# Fitting a Nanobody to a UPF0235 Protein

The surface this nanobody covers combines a beta strand, the side of a neighboring helix and a few surrounding residues. It belongs to the target, UPF0235 protein C7449_103407 from Alphaproteobacteria. All structures and binding effects described here are inferred by computation, and none is measured.

Target sequence: MPYRRHEDYISLTVRLTPNGGRDAIDGVETDASGDRHLKIRVRAVPEKGQANKALVAVIAKAAGVPKSAVSLVSGETQRKKILRIDGDPEEILKRLGL

Starting nanobody: QVQLQESGGGLVQPGGSLRLSCAASGFTLSDHDNFWVRQAPGEGREWVSVIRWRGGSTYYADSVKGRFTIARDNVKNTLYLLMDSLKSDDTAVYYCAAQITDADTEIKYFHWGQGTQVTVSS

Folding the sequences together gives this model.
Amino acid sequence: MPYRRHEDYISLTVRLTPNGGRDAIDGVETDASGDRHLKIRVRAVPEKGQANKALVAVIAKAAGVPKSAVSLVSGETQRKKILRIDGDPEEILKRLGL
Amino acid sequence: QVQLQESGGGLVQPGGSLRLSCAASGFTLSDHDNFWVRQAPGEGREWVSVIRWRGGSTYYADSVKGRFTIARDNVKNTLYLLMDSLKSDDTAVYYCAAQITDADTEIKYFHWGQGTQVTVSS
């Protein structure tokens, strides 16, 4: 699974494609190592944190949480990132379709 | 440059104690939430403890409650994890982290130390 659940948050592995025509969650994908991630596209270009800002907005909206509940754990300058999403894990996963 | 450097790890017998230190440079720890996170071999990261910014509250994972204490020395700009009653399950690399909000984008980012090994073995 592309996520790990905890009592009051989840961690989520995503792969971000910047400059992707629209902001969208494209579903779960398995990489060559067998690890899973949620594939995300954003219109924003990969400059000055704009793609990361769009990513946070897309995930927060989809999960039904405020943007301040979403943080980058790792992958600040990489396409593959780990996010932390604070909130009820069951509700967050349900809203994300996971 | 934001930097975090852990120290104080080592080999200890079950029931023993260790104090981990995390020296911060390039920023003030007390302006941000500070974390201890551990990773055992072949496992994901476990978020062990947090101390909130500006003398805020502390929280602990159930696995360490009553045994571990997070503390911050604002004069030394140093985060501590006081570990008592250590068990073999506590064997892991321990990382300190700080959650820093980028002023331009308002994104919260985690900044990580390099880790210090704790091994609890009889």
């Amino acid at each position: 699974m592309p996520y790990r659940r905890h009592e009051d948050y989840i961690s989520l592995t995503v792969r971000l494609t910047p400059n992707g025509g629209r902001d969208a969650i494209d579903g779960v994908e398995t990489d060559a190592s067998g690890d899973r991630h949620l594939k995300i596209r954003v219109r924003a270009v990969p400059e000055k944190g704009q793609a990361n800002k769009a990513l946070v907005a897309v995930i927060a909206k989809a999960a039904g949480v405020p943007k301040s509940a979403v943080s980058l754990v790792s992958g600040e300058t990489q396409r593959k990132k780990i996010l932390r999403i604070d909130g009820d894990p069951e509700e967050i996963l349900k809203r994300l379709g996971l | 440059q934001v930097q975090l450097q852990e120290s104080g790890g080592g080999l200890v017998q079950p029931g023993g104690s260790l104090r981990l230190s995390c020296a911060a440079s390039g920023f003030t720890l007390s302006d941000h939430d500070n974390f201890w996170v551990r990773q055992a071999p072949g496992e994901g990261r476990e978020w062990v403890s947090v101390i909130r910014w500006r003398g805020g509250s502390t929280y602990y994972a159930d696995s360490v409650k009553g045994r571990f204490t997070i503390a911050r020395d604002n004069v030394k700009n140093t985060l501590y994890l006081l570990m008592d009653s250590l068990k073999s399950d506590d064997t892991a690399v321990y990382y300190c982290a700080a959650q820093i909000t980028d002023a331009d984008t308002e994104i919260k980012y985690f900044h990580w130390g390099q880790g210090t090994q704790v091994t609890v073995s009889s």

Numbering runs sequentially along each chain, without an antibody scheme. In the starting model, the binder's CDR3 loop pairs its backbone with target Leu72 on the strand and reaches the helix at Gly49, Asn52, Lys53 and Val56. From the binder's framework, Trp47 rests against target Tyr9 and Val73, while Trp112 hydrogen-bonds to the Val73 backbone.

Each candidate makes one binder mutation in the template, the best design so far, and is compared with it.

## CDR3 across the strand and helix

What happens on changing phenylalanine 110 to serine? The ring lies against target Ser71, Val73 and Arg84, and its backbone pairs with Leu72.

Result: Predicted binding is greatly reduced. The candidate has no reliably modelled pose, probably because serine is too small and polar to cover this patch.

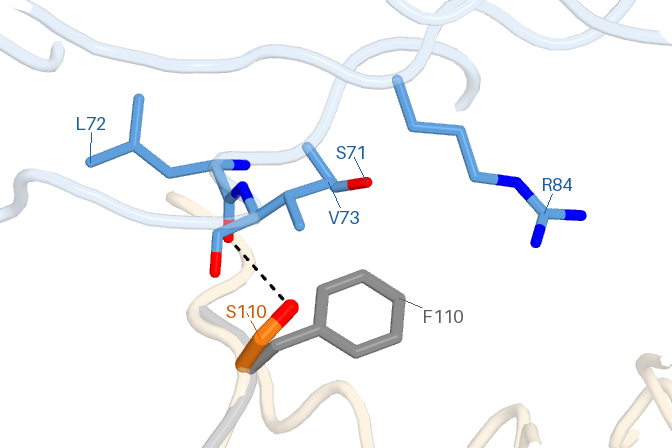
Phenylalanine 110 (gray) to serine (orange), with target Ser71, Leu72, Val73 and Arg84 in blue. The close-ups each come from a single predicted structure, whose polar contacts are dashed; some don't hold up in repeat predictions, and the text doesn't count them.

What about alanine 103 to serine? This CDR3 residue has no persistent contact with the target.

Result: Predicted binding is essentially unchanged, and the template stays. Serine also finds no lasting partner.

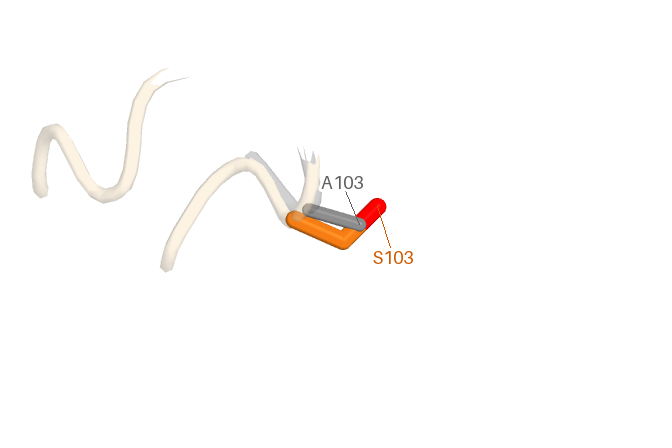
Alanine 103 to serine, with no target residue close enough to show.

How does isoleucine 107 to valine fare? The isoleucine sits against Asn52, Lys53 and Val56 on the target helix.

Result: Computed binding goes up, and this candidate becomes the template. Valine keeps the same partners, while binder Thr105 gains contact with target Lys53. Being one carbon smaller may let it settle the loop more snugly against the helix.

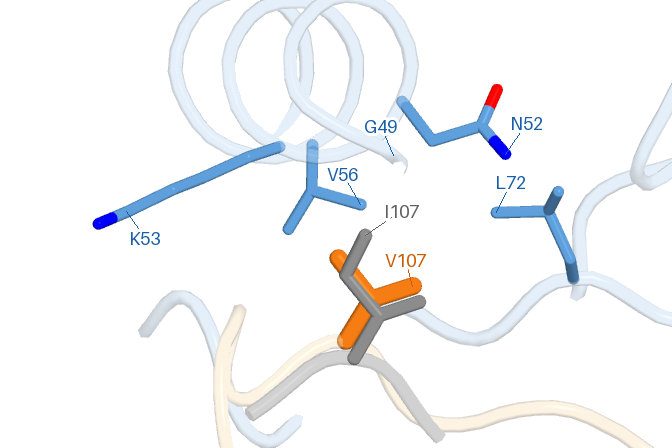
Isoleucine 107 to valine, near target Asn52, Lys53 and Val56.

What follows from changing glutamine 99 to leucine? This CDR3 glutamine hydrogen-bonds to target Ser71.

Result: Predicted binding is improved, so Leu99 joins Val107 in the template. Leucine only grazes Ser71, so direct contact does not explain the gain. Perhaps the old hydrogen bond fails to repay the cost of pulling an amide away from water.

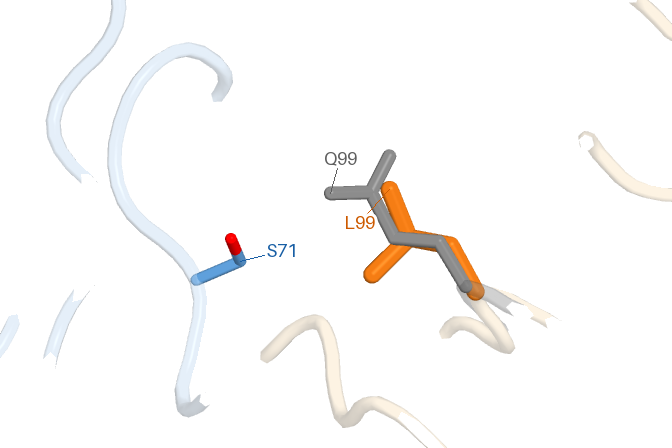
Glutamine 99 to leucine, beside target Ser71.

What does tyrosine 109 to serine do? The tyrosine hydrogen-bonds to target Asn52 and leans on Leu72 and Glu76.

Result: Computed binding goes down. Serine loses the hydrogen bond and just brushes Leu72 and Glu76. It has a hydroxyl too, but apparently lacks the reach to link helix and strand.

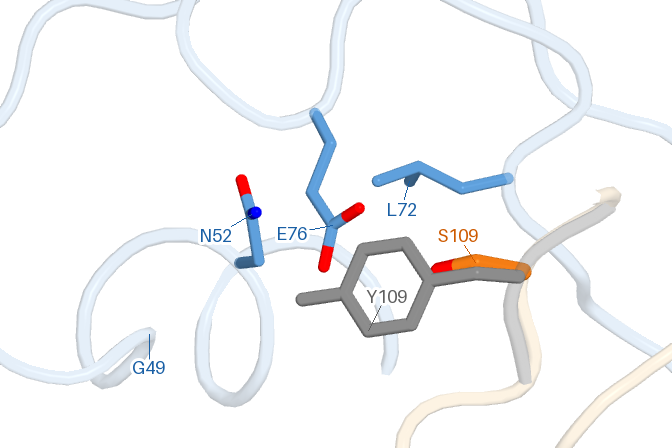
Tyrosine 109 to serine, with target Asn52, Leu72 and Glu76.

How does threonine 105 to glutamate compare? In the template, the threonine touches target Gly49 and Lys53.

Result: The mutation is computed to be strongly unfavorable. Glutamate retains only Gly49 and forms no salt bridge with Lys53. A longer, charged side chain may be hard to accommodate so close to the helix.

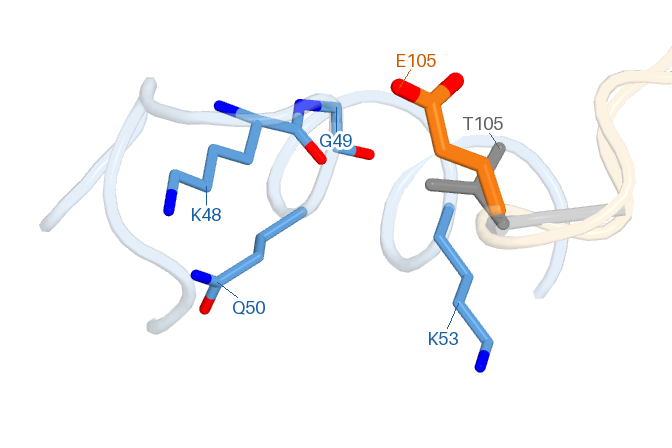
Threonine 105 to glutamate, near target Lys48, Gly49, Gln50 and Lys53.

What if we change tyrosine 109 to lysine? The tyrosine's target partners are Asn52, Leu72 and the acidic Glu76.

Result: Predicted binding is sharply reduced. Lysine still meets Leu72 and forms a salt bridge with Glu76, but the Asn52 hydrogen bond disappears and the binder shifts position. The charge pair seems a poor substitute for the ring and its hydroxyl.

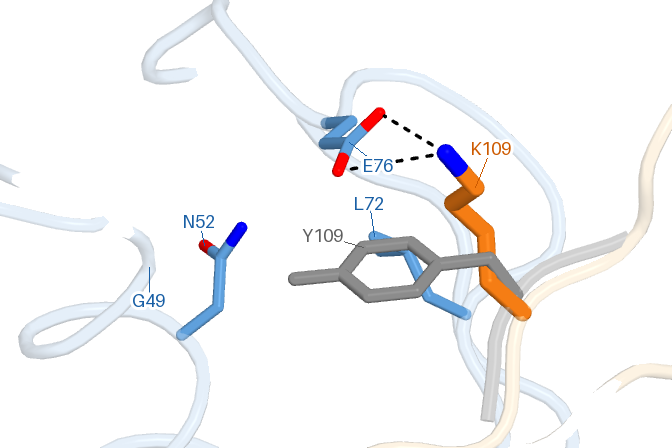
Tyrosine 109 to lysine, with target Asn52, Leu72 and Glu76.

## Around target Ser71

What is the effect of leucine 99 to glutamate? The leucine makes only glancing contact with target Ser71.

Result: Predicted binding is reduced. Yet glutamate rests against Ser71 and hydrogen-bonds to it, and binder Trp112 gains contact with target Val73. The cost of partly burying a charge may outweigh these additions.

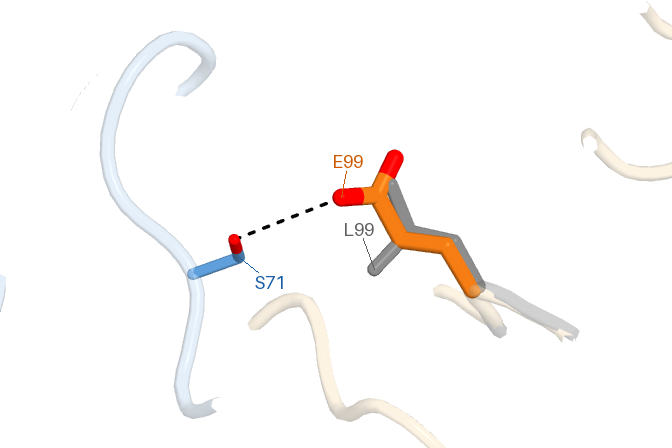
Leucine 99 to glutamate, beside target Ser71.

How does the interface respond to phenylalanine 110 to valine? The ring spans target Ser71, Val73 and Arg84.

Result: Computed binding goes down steeply. Valine preserves the backbone bond to Leu72 and the Val73 contact, but loses Ser71 and Arg84. Hydrophobicity without the ring's breadth appears insufficient.

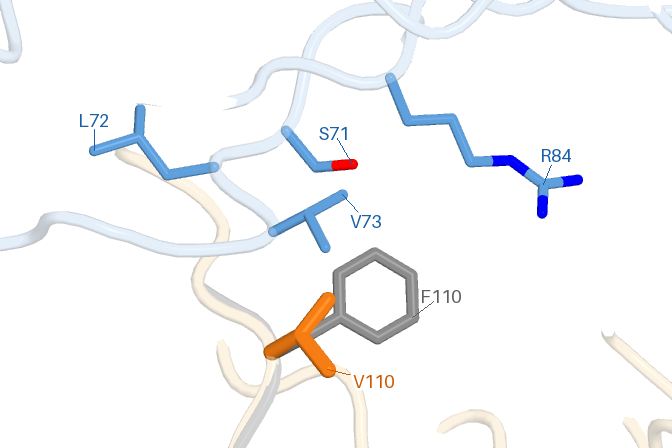
Phenylalanine 110 to valine, with target Ser71, Leu72, Val73 and Arg84.

What comes of changing lysine 108 to leucine? The lysine lies along target Ser68 and Ser71, hydrogen-bonds to the Ser68 backbone, and pairs its own backbone with Leu72.

Result: This mutation is computed to be highly unfavorable, and no dependable pose emerges. Leucine's side chain cannot donate a hydrogen bond, so losing the link to Ser68 is one plausible cause.

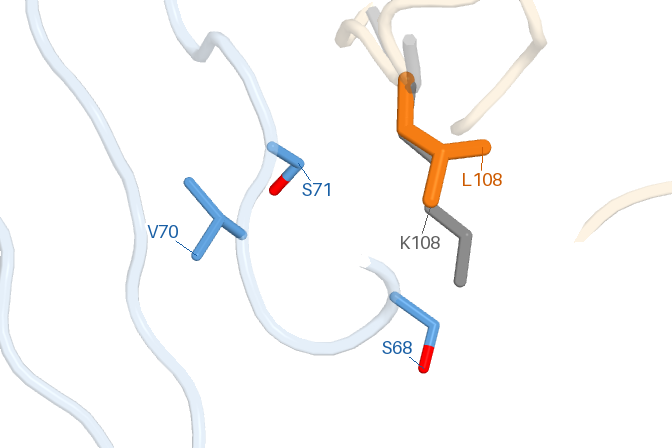
Lysine 108 to leucine, overlaid on the template's pose near target Ser68, Val70 and Ser71.

## The binder's CDR2 and CDR1

What does tyrosine 59 to leucine do? This CDR2 tyrosine lightly brushes Glu7 in a target loop.

Result: Predicted binding is about the same, and the mutation is not kept. Leucine has no lasting target contact, suggesting that the touch on Glu7 contributes little.

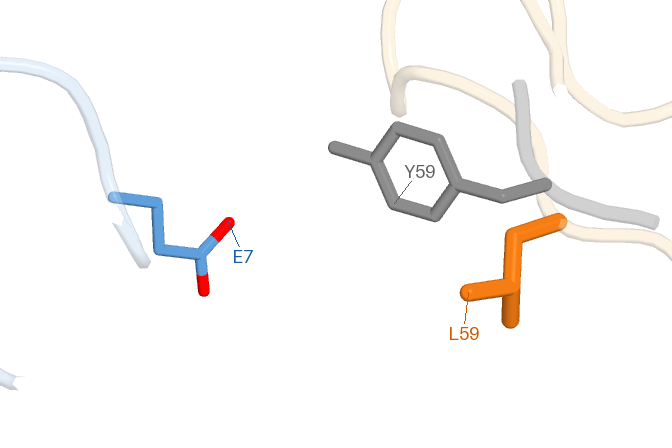
Tyrosine 59 to leucine, near target Glu7.

And threonine 28 to alanine? This CDR1 threonine has no regular partner on the target.

Result: Computed binding holds roughly level, leaving the template as it is. Alanine also stays out of contact, which likely explains the indifference.

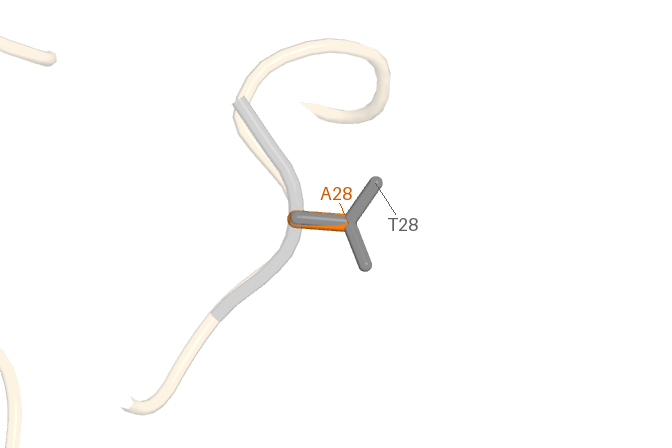
Threonine 28 to alanine, with no target residue within drawing range.

## Back along the CDR3 contact surface

How does phenylalanine 110 to methionine fare? The template's ring covers target Ser71, Val73 and Arg84.

Result: The mutation is computed to be unfavorable. Methionine keeps the Leu72 backbone bond and Val73 contact but misses Ser71 and Arg84. Elsewhere, binder Trp47 gains a hydrogen bond to target Tyr9, and binder Leu99 settles against Ser71. These gains, or methionine's length, may explain why the loss is milder than with serine or valine.

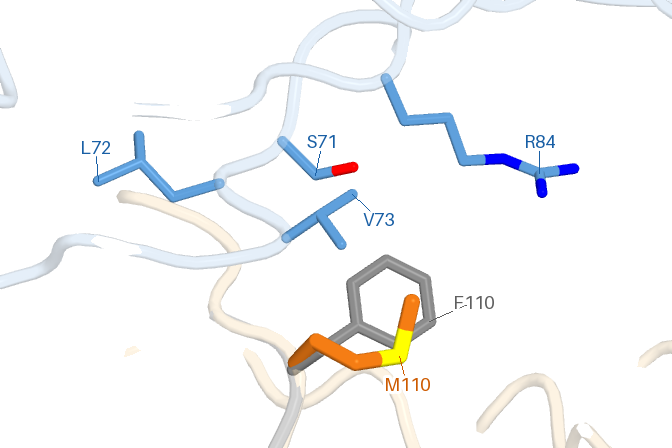
Phenylalanine 110 to methionine, with target Ser71, Leu72, Val73 and Arg84.

What happens with threonine 105 to alanine? The threonine meets the target helix at Gly49 and Lys53.

Result: Predicted binding is greatly reduced. Alanine touches only Gly49. Excess bulk cannot be the problem here, which points to something threonine supplies, possibly its hydroxyl.

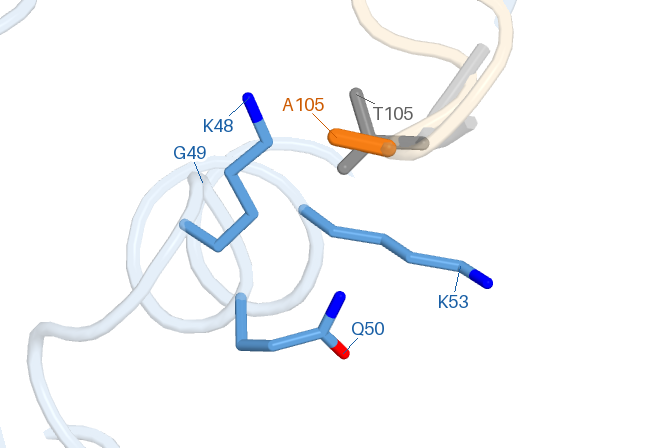
Threonine 105 to alanine, near target Lys48, Gly49, Gln50 and Lys53.

What about lysine 108 to phenylalanine? The lysine runs past target Ser71 to hydrogen-bond with the Ser68 backbone.

Result: Computed binding goes far down, and the binder cannot be placed with confidence. A rigid, nonpolar ring probably suits this polar spot less well than a slender, flexible amine.

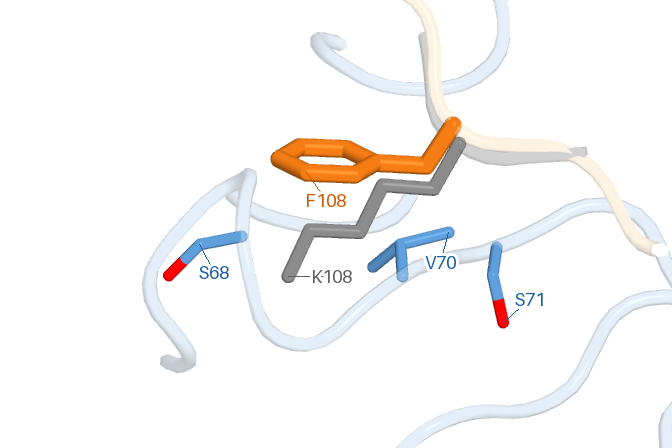
Lysine 108 to phenylalanine, overlaid on the template's pose near target Ser68, Val70 and Ser71.

Where does threonine 105 to serine lead? Again, the original contacts are target Gly49 and Lys53.

Result: Predicted binding is practically unchanged, and the template keeps threonine. Like alanine and glutamate, serine touches only Gly49, so losing Lys53 cannot by itself explain their large drops. A small side chain with a hydroxyl is the likelier requirement, although no hydrogen bond from it to the target appears in the models.

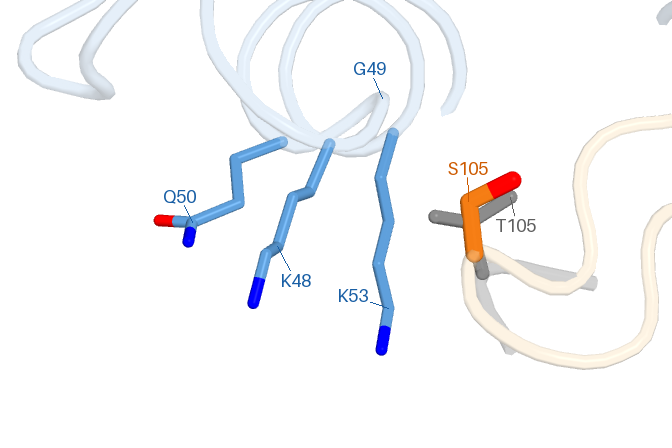
Threonine 105 to serine, near target Lys48, Gly49, Gln50 and Lys53.

How does leucine 99 to lysine compare? The leucine just skims target Ser71.

Result: Computed binding is roughly unchanged, so leucine stays. Lysine lies against Ser71 and forms a salt bridge with target Asp86, while binder Lys108 loses its hydrogen bond to target Ser68. The gains and the loss may cancel.

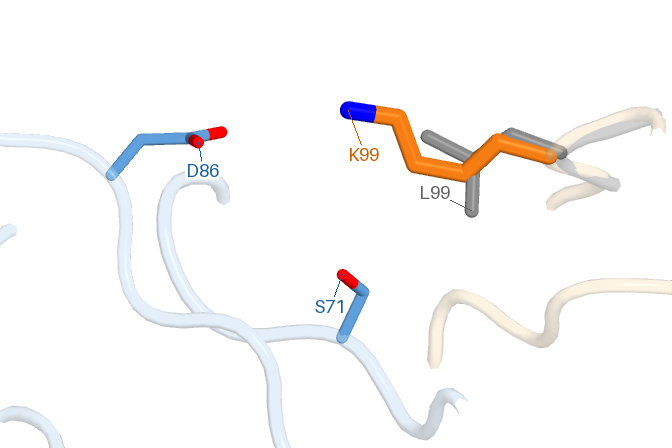
Leucine 99 to lysine, with target Ser71 and Asp86.

What is the effect of lysine 108 to isoleucine? The lysine touches target Ser68 and Ser71, with hydrogen bonds to the backbones of Ser68 and Leu72.

Result: Predicted binding is severely reduced, with no trustworthy pose. Isoleucine generally suits strand pairing, but like leucine and phenylalanine it lacks the long, charged side chain this site seems to prefer.

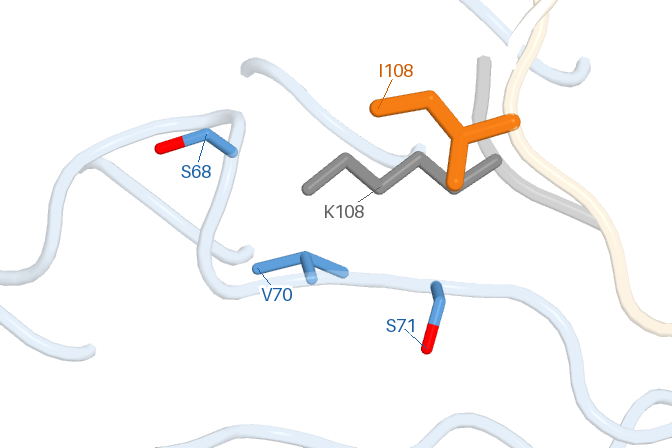
Lysine 108 to isoleucine, overlaid on the template's pose near target Ser68, Val70 and Ser71.

## The whole interface

The best design carries isoleucine 107 to valine and glutamine 99 to leucine. Its predicted binding is greatly improved over the start, and its interface is modelled with moderate confidence.

Final nanobody: QVQLQESGGGLVQPGGSLRLSCAASGFTLSDHDNFWVRQAPGEGREWVSVIRWRGGSTYYADSVKGRFTIARDNVKNTLYLLMDSLKSDDTAVYYCAALITDADTEVKYFHWGQGTQVTVSS

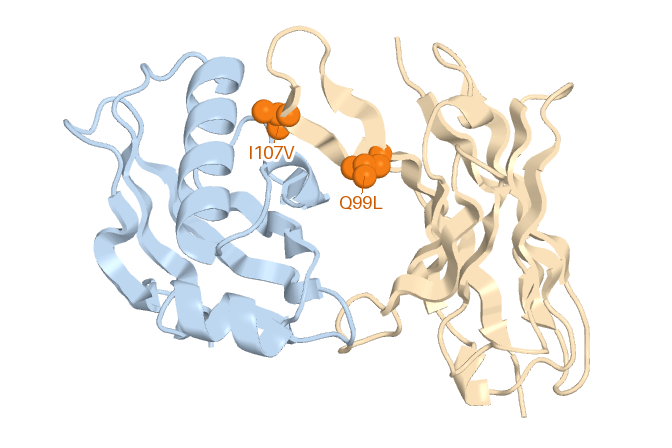
The final complex, with the target in pale blue, the binder in pale orange and the mutated side chains Leu99 and Val107 as orange spheres.

The predictions favor a binder whose CDR3 pairs with the backbone of target Leu72 through positions 108 and 110, supported by framework Trp47 and Trp112 at target Val73. Along this stretch, they favor lysine at 108 reaching target Ser68, tyrosine at 109 linking target Asn52 to the strand, and phenylalanine at 110 covering target Ser71, Val73 and Arg84.

Against the helix, the computed preference is for threonine or serine at binder position 105 and a compact valine at 107. At 99, leucine or lysine fares better than glutamine or glutamate. The mutations tried at 28, 59 and 103 make little difference.

The predictions argue against hydrophobic replacements at 108, removing the rings at 109 or 110, and alanine or glutamate at 105. They also caution against judging a mutation by a new hydrogen bond or salt bridge alone, since candidates here gain one with no rise in computed binding.